Interviewer: The site on this thioredoxin family protein from Bacteroidota mixes charged side chains with greasy helix surfaces and a stretch of strand. How does a nanobody satisfy all of them at once?

Here is the target: MNFEIQSDRTISQAFLNLEKTNFWEAATFVQNLDYKRNSDKHNPLIVLQESCGTCSSKHALLKRLIDENEQSNFQFMLGIFLMNGDNAPKIKSVLEHYNLAEIPEAHNYLKWNHQILDFTSRTWRRENFMPYLLKEIEIQPEQITDFKIKYHQNFLQDWLNEHSEISYSVEEIWNIREECIVALSQ

And here is the starting nanobody: EVQLVESGGGTVQPGGSLRLSCEVSGTGITIQSMGWDRQAPGKQRELVATIDSDGKIYYADSVKGRFAISRDKDKNTVYLEMNNLKPEDTAVYYCDVDYGPSGQTFYILSWGQGTQVTVSS

Modelled complex:
């Protein structure tokens, strides 16, 4: 899975300027960046410019690096998993305030030859994600904005249709979800 | 990279027992946790049990009290003792490992090829 960074394209050159000469060094560097929302997810360099990122922007950056160096067998994934007070303690109070046991959330990661690669942060744990994973699809790095939001909201609508005890609309759940995201960043 | 070698699957009658084992090998890696998943036909993969480097254990509610996970730290081998097996335990069981390069904490979740467990009369 490791490779030397040899492309003269934009993402590869940015990493070489940071003295990251192979994928493993680049991925480790990105993982160690703060977990924080970026100002513009359409900017492919925003993670490096702001020295932070989320699962989506960090992994989109790494997938672009992979693509520039023409490496095969890597996939960029979008998964939907259930967040709750057990796997995400920081959102417990928000969920309780809104009388929710859990909320479907979107996560981005990589795969290499069927192995999961996750460089989200040093505190990420598989026990907080894998038991709660409901669905996953492969996407491309440019799909972390409009496509990801639409896919997530469509999933929420289907989920709400299956949970008649929940009276919130998709719009209301999305707003609650945003409160949860703020709570995770505290 | 890592290699996972699973063994111990088979066919048993309800109430029977099986012991699964998985040896994990690789150079330049640090193992954070080892575990077992299963997948029954037409169902999603389910995490069954994990044991981390500190010895902390997780069990799915469906197997708690019947299954026991353990590890041999020196051999990087994880075991699953499955007792009082039920037809609903029929699945392909996958060894898993959460690891990273030496000096790094976790980030790579890998699975073995699986071993079939069948519980039928």
């Amino acid at each position: 899975m490791n490779f030397e960074i040899q492309s003269d394209r934009t993402i590869s050159q940015a990493f070489l300027n940071l003295e990251k000469t192979n994928f493993w060094e680049a991925a480790t560097f990105v993982q160690n960046l703060d977990y924080k929302r970026n100002s513009d997810k359409h900017n492919p360099l925003i993670v490096l410019q702001e020295s932070c990122g989320t699962c989506s922007s960090k992994h989109a950056l790494l997938k672009r690096l992979i693509d520039e160096n023409e490496q095969s067998n890597f996939q960029f994934m979008l998964g939907i998993f259930l967040m709750n007070g057990d796997n995400a303690p920081k959102i417990k109070s928000v969920l309780e305030h809104y009388n929710l046991a859990e909320i479907p959330e979107a996560h981005n990661y990589l795969k290499w030859n069927h192995q999961i690669l996750d460089f989200t942060s040093r505190t990420w744990r598989r026990e907080n994600f894998m038991p709660y994973l409901l669905k996953e699809i492969e996407i491309q790095p440019e799909q972390i904005t409009d496509f990801k939001i639409k896919y997530h909201q469509n999933f929420l609508q289907d989920w709400l249709n299956e949970h008649s005890e929940i009276s919130y609309s998709v719009e209301e759940i999305w707003n609650i979800r945003e409160e949860c995201i703020v709570a995770l960043s505290q | 990279e890592v290699q996972l070698v699973e063994s111990g699957g088979g066919t048993v009658q309800p109430g029977g027992s099986l012991r699964l084992s998985c040896e994990v090998s690789g150079t330049g890696i640090t193992i954070q946790s080892m575990g077992w998943d299963r997948q029954a036909p037409g169902k999603q993969r389910e995490l069954v049990a994990t044991i981390d480097s500190d010895g902390k254990i997780y069990y799915a509610d469906s197997v708690k009290g019947r299954f026991a996970i353990s590890r041999d730290k020196d051999k990087n081998t994880v075991y699953l003792e499955m007792n009082n097996l039920k037809p609903e335990d029929t699945a392909v069981y996958y060894c898993d490992v959460d690891y990273g390069p030496s000096g790094q904490t976790f980030y790579i979740l890998s699975w073995g090829q699986g071993t079939q467990v069948t519980v039928s009369s």

Designer: Every structure and binding effect here is computed, not measured. Numbering runs sequentially along each chain, with no antibody scheme. At the start, the binder's CDR3 lies along the target's strand, with backbone hydrogen bonds from Tyr107 to target Asp118 and from Leu109 to target Ile116. Binder Ser33 and Asp96 engage target Arg126, while the framework's Leu47 and Trp111 add nonpolar contact. This design is the baseline until another beats it.

Interviewer: The first trial edits the binder with Gly35Glu in CDR1 and Phe106Met in CDR3. What happens?

Designer: Computed binding goes down sharply. In the baseline, Gly35 just grazes target Arg126 and Phe106 grazes target Gln31, but the variant cannot be placed reliably. A glutamate may not fit where there was no side chain, or the aromatic ring may be missed. The pair doesn't separate these possibilities.

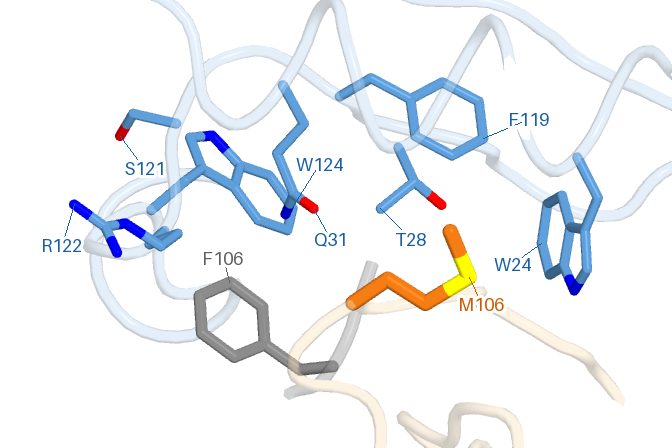
Phe106Met is laid onto the baseline pose near target Trp24, Thr28 and Gln31, with the old side chain gray, the new one orange and target residues blue. The close-ups each come from a single predicted structure, whose polar contacts are dashed; a bond that most other predictions lack is treated as absent in the text.

Interviewer: What about Ile108Tyr, in CDR3?

Designer: Predicted binding is much weaker. Ile108 rests against target Met1, Trp24 and Leu117, between the two binder residues that pair with the strand. With tyrosine, the model finds no convincing arrangement. I infer that this nonpolar patch suits a compact branched side chain better than a long, rigid ring.

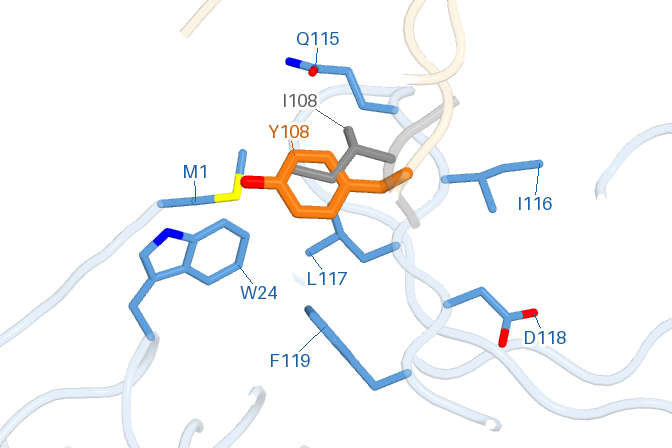
Ile108Tyr is overlaid on the baseline pose beside target Met1, Trp24 and Leu117.

Interviewer: And Gln32His in CDR1 together with Asp52Asn in CDR2?

Designer: Predicted binding is essentially unchanged. Position 32 makes no consistent contact as either residue, and position 52 goes from none to a faint touch on target Glu127. Both seem peripheral in this pose, and the baseline stays.

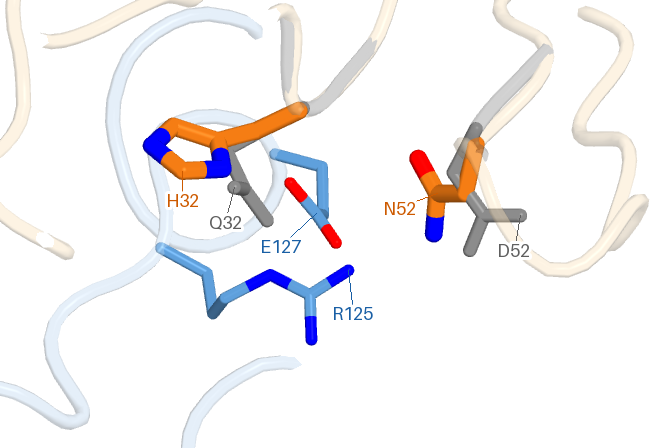
Gln32His and Asp52Asn are shown with target Arg125 and Glu127.

Interviewer: How does Ser33Ala, in CDR1, fare?

Designer: It scores below the baseline. Ser33 hydrogen-bonds to target Arg126, and the alanine variant's placement is uncertain. Alanine is essentially serine without its hydroxyl, so that small polar group probably helps hold the arginine.

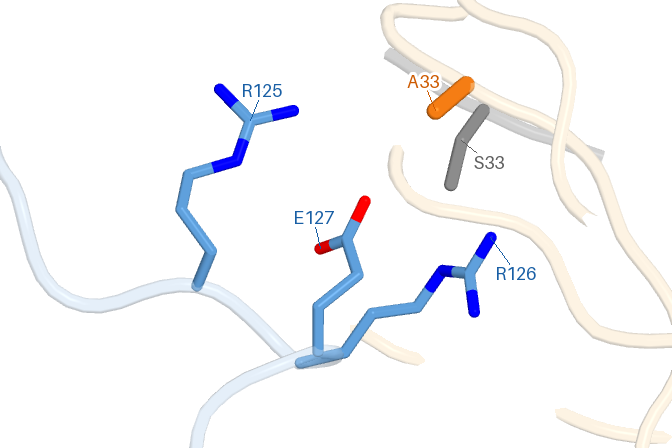
Ser33Ala is shown by target Arg125, Arg126 and Glu127.

Interviewer: Suppose Thr50Gln, in CDR2, is combined with Phe106Met?

Designer: That design is far less likely to bind, by the model. Thr50 lightly touches target Arg126 and Glu127, and Phe106 brushes Gln31, but no dependable pose emerges after the edits. Phe106Met is now common to two large drops, which makes it a suspect, although the longer glutamine could also crowd the target.

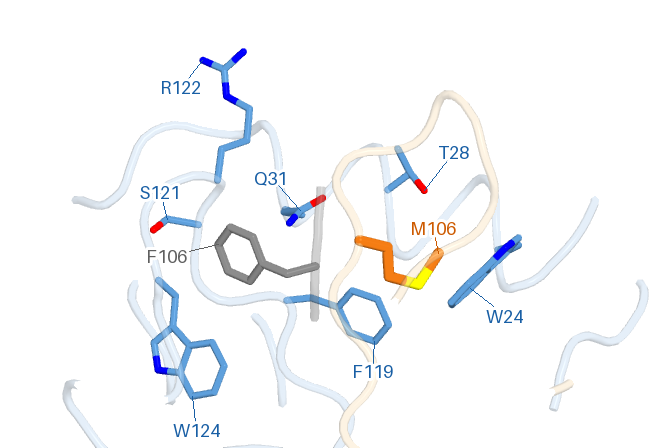
Phe106Met is superimposed on the baseline pose near target Trp24, Gln31 and Phe119.

Interviewer: What comes of Val97Pro with Tyr107His, both in CDR3?

Designer: Predicted binding is reduced. Val97 only skims target Arg126, whereas Tyr107 pairs its backbone with Asp118 and leans on Arg122. The new contacts are too uncertain to read. Proline removes a backbone hydrogen-bond donor and could distort the loop's base, while histidine offers a smaller, more polar surface. Either could be responsible.

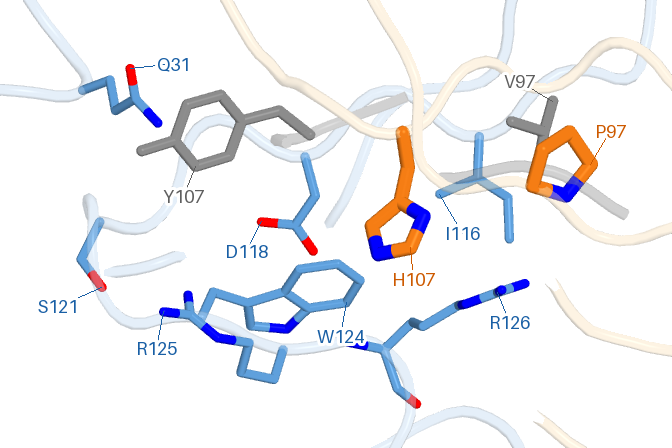
Val97Pro and Tyr107His are laid onto the baseline pose near target Asp118, Trp124 and Arg126.

Interviewer: And if Tyr107His comes with Asp98Lys, also in CDR3?

Designer: Computed binding goes down a long way, and again the model cannot settle on a pose. Asp98 sits at the edge of target Arg126, so lysine would bring positive charge toward positive charge. Repulsion is plausible, but the histidine's share is unknown.

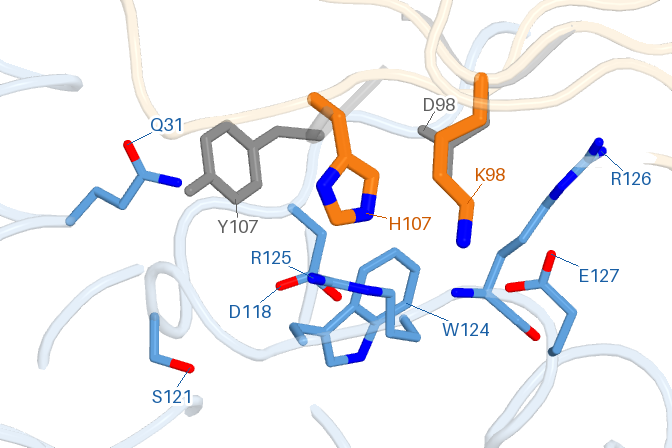
Asp98Lys and Tyr107His are overlaid on the baseline pose with target Asp118, Arg125 and Arg126.

Interviewer: What does the CDR3 pair Val97Leu and Phe106Arg do?

Designer: It scores far below the baseline, with no trustworthy placement. The original residues touch target Arg126 and Gln31 only lightly, so lost contacts explain little. Leucine might disturb the loop, and arginine would put a charge near the target's aromatic Trp24 and Phe119. Each design replacing Phe106 has dropped steeply, though always with a second edit.

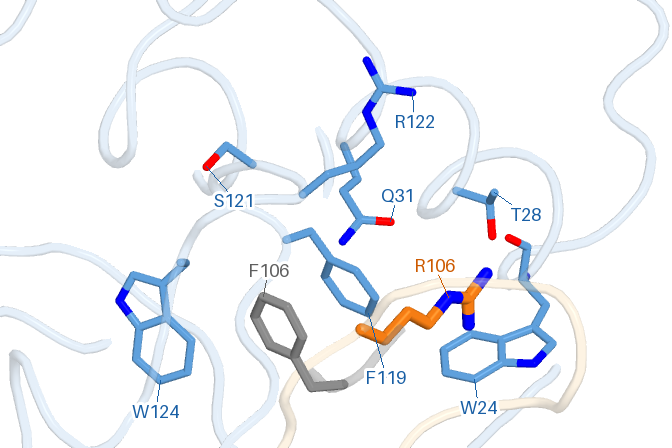
Phe106Arg is superimposed on the baseline pose beside target Trp24, Phe119 and Arg122.

Interviewer: How about Asp96Tyr, at the base of CDR3?

Designer: Predicted binding is weaker. Asp96 forms a salt bridge with target Arg126, and the tyrosine variant has no well-defined pose. The edit both removes a charge and adds bulk, so this trial alone cannot say which matters.

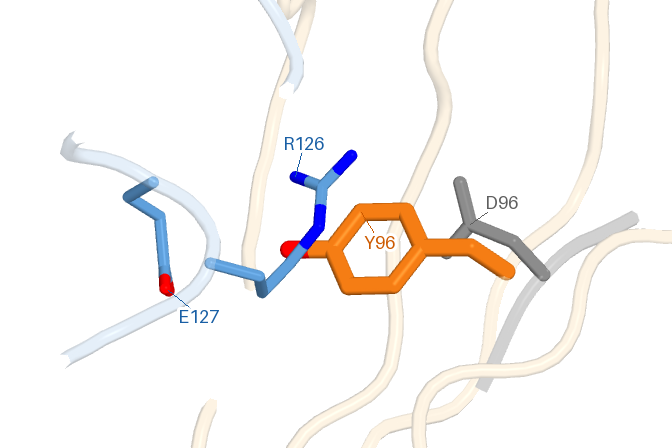
Asp96Tyr is shown next to target Arg126 and Glu127.

Interviewer: Then what does Asp96Ser do?

Designer: It scores about level with the baseline, which is retained. Serine replaces the salt bridge with a hydrogen bond to target Arg126. Meanwhile, binder Asp98 picks up a salt bridge to that arginine, and binder Thr105 settles against target Arg122. The charge at 96 appears dispensable when a small polar residue and a nearby acid can compensate, which points toward bulk as tyrosine's problem.

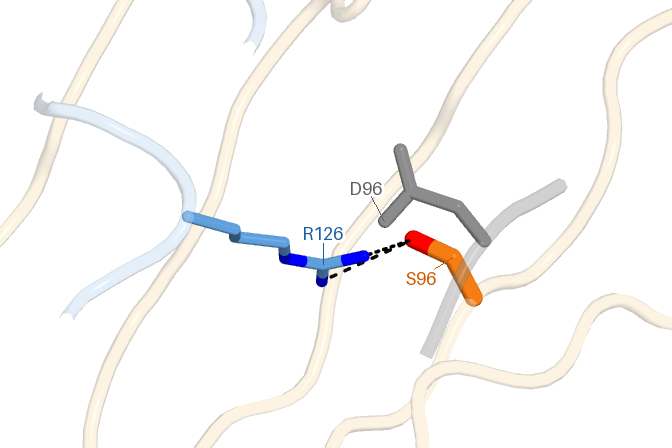
Asp96Ser is shown with target Arg126.

Interviewer: What happens with Tyr58Trp in CDR2 and Tyr99Trp in CDR3?

Designer: Predicted binding is greatly improved, and both edits enter the baseline. Tyr58 hardly reaches target Pro131, whereas Trp58 lies against both Pro131 and Glu127. Position 99 gives up its hydrogen bond to target Gln115 and only brushes Met1. Binder Asp98 also gains a salt bridge to Arg126. A broad indole ring suits a proline surface, making Trp58 an appealing explanation, but neither edit is tested alone.

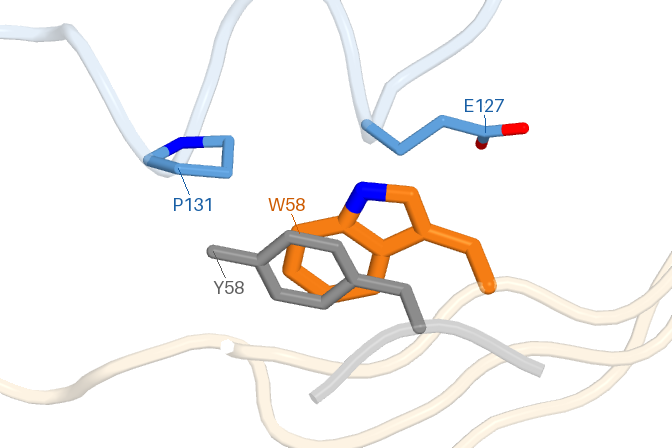
Tyr58Trp is shown beside target Glu127 and Pro131.

Interviewer: On that baseline, what is the effect of Ile108Phe?

Designer: Computed binding goes down steeply. Isoleucine nestles against target Met1 and Leu117 here, and with phenylalanine the model loses confidence in the complex. Since tyrosine behaves similarly, its hydroxyl is unlikely to be the main issue. The ring's size and shape probably are.

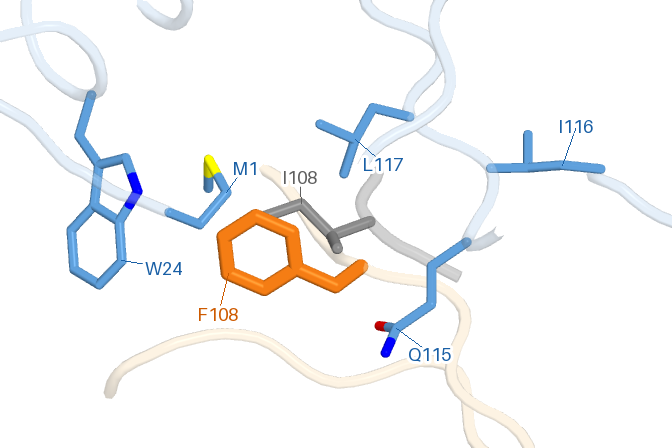
Ile108Phe is shown among target Met1, Trp24 and Leu117.

Interviewer: And Ser33Asp, back in CDR1?

Designer: This variant is much less likely to bind, by the model. Serine's hydrogen bond to target Arg126 disappears, and aspartate makes only glancing contact with Arg125 and Arg126. Opposite charges need the right geometry to pair. Taken with alanine, this suggests that the position needs a small, well-placed hydroxyl.

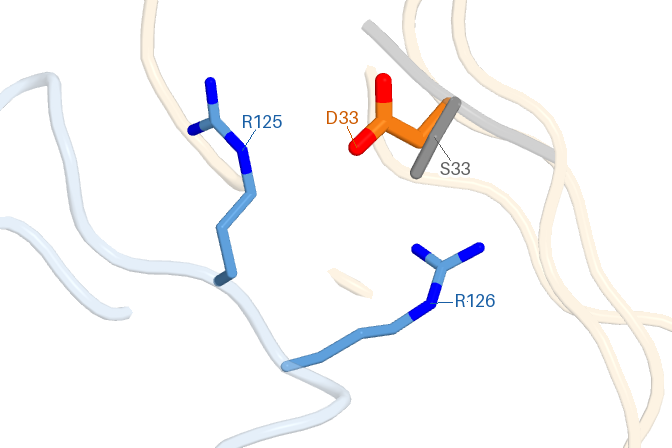
Ser33Asp is shown near target Arg125 and Arg126.

Interviewer: Where does Asp96Glu land?

Designer: Below the baseline. The salt bridge to target Arg126 survives, but binder Met34 loses its backbone hydrogen bond to that arginine, and binder Leu47 and Trp58 lose their packing against target Glu127. The extra methylene may nudge the arginine and its neighbor out of position. Across aspartate, serine, tyrosine and glutamate, short and polar is the pattern that fits.

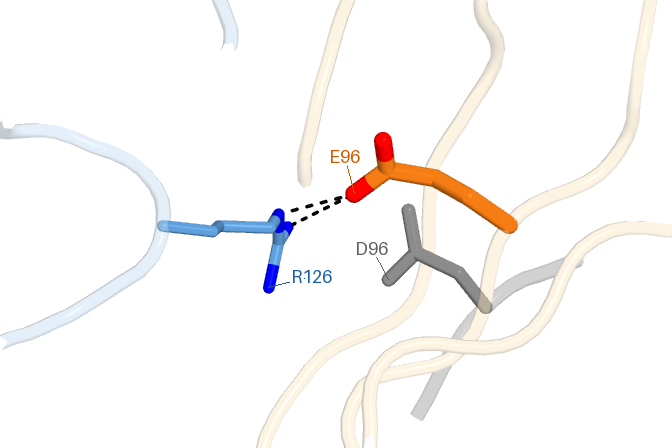
Asp96Glu is shown alongside target Arg126.

Interviewer: What about Tyr107Met, in CDR3?

Designer: Predicted binding is much stronger, and this edit joins the two tryptophans in the baseline. Tyr107 hydrogen-bonds to the backbone of target Arg122 and rests on Arg122 and Trp124. Methionine gives up the Arg122 contacts, keeps the backbone pairing with Asp118, and fits against Asp118, Trp124, Arg125 and Arg126. Its flexible, nonpolar chain probably follows this surface better than a ring such as tyrosine's or histidine's.

Elsewhere, binder Thr50 gains a hydrogen bond and packing with target Glu127, and Trp99 closes onto Met1. The gain comes despite losing Leu47's contact with Glu127 and Asp98's salt bridge to Arg126.

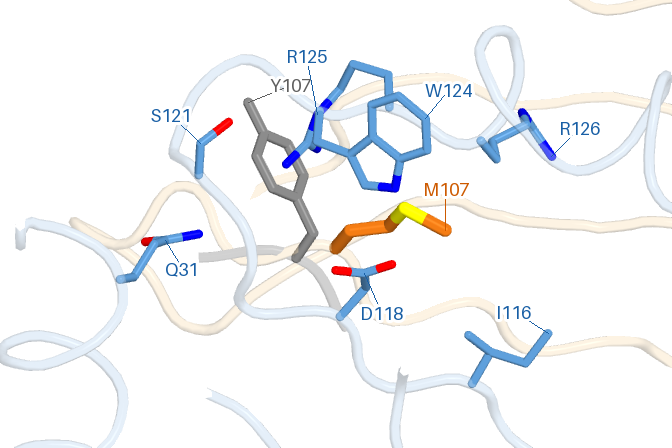
Tyr107Met is shown with target Asp118, Trp124, Arg125 and Arg126.

Interviewer: How does Ser110Asp, further along CDR3, compare?

Designer: Predicted binding is reduced. Both residues hydrogen-bond to target Gln115 and sit against it, so the local contacts don't explain the drop. Binder Thr50 does stop packing against target Arg126. Shedding water from a charge that gains no salt bridge could be costly, but that is conjecture.

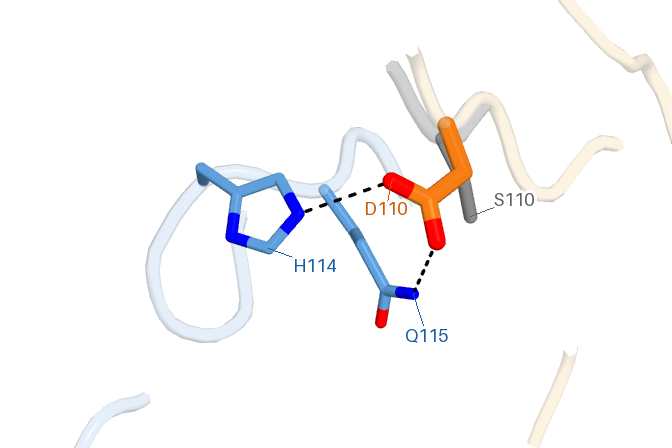
Ser110Asp is shown beside target His114 and Gln115.

Interviewer: Which design comes out best overall?

Designer: The one carrying Tyr58Trp, Tyr99Trp and Tyr107Met. Its predicted binding is far stronger than the start's, and the model is confident in its interface.

Its sequence is: EVQLVESGGGTVQPGGSLRLSCEVSGTGITIQSMGWDRQAPGKQRELVATIDSDGKIWYADSVKGRFAISRDKDKNTVYLEMNNLKPEDTAVYYCDVDWGPSGQTFMILSWGQGTQVTVSS

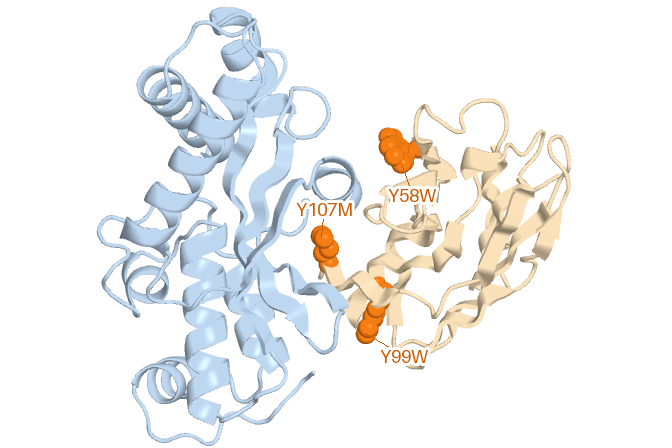
The final complex shows the target in pale blue and the binder in pale orange, with side chains that differ from the start as orange spheres.

Interviewer: So what does this target want from a binder?

Designer: The predictions favor a CDR3 whose backbone pairs with target Asp118 and Ile116, through binder positions 107 and 109. Along it, they favor flexible methionine at 107, compact isoleucine at 108 and neutral serine at 110. Leu109 covers target Ile116, Arg126 and Met130. Phe106, which in the final model lies against target Trp24, Ala27, Thr28, Gln31 and Phe119, looks worth keeping, though no edit isolates it.

Around target Arg126, they favor short polar side chains: serine at binder position 33 and aspartate or serine at 96. Binder Thr50 hydrogen-bonds to target Glu127, and Asp98 ends up bridging to Arg125, despite lying near Glu127's like charge. The tryptophans at 58 and 99, covering target Pro131 and Met1, are favored as a pair.

The predictions disfavor aromatic rings at 108, longer side chains at 96, losing the hydroxyl at 33 and aspartate at 110. Even beside the target's arginines, they reward fit more than added negative charge.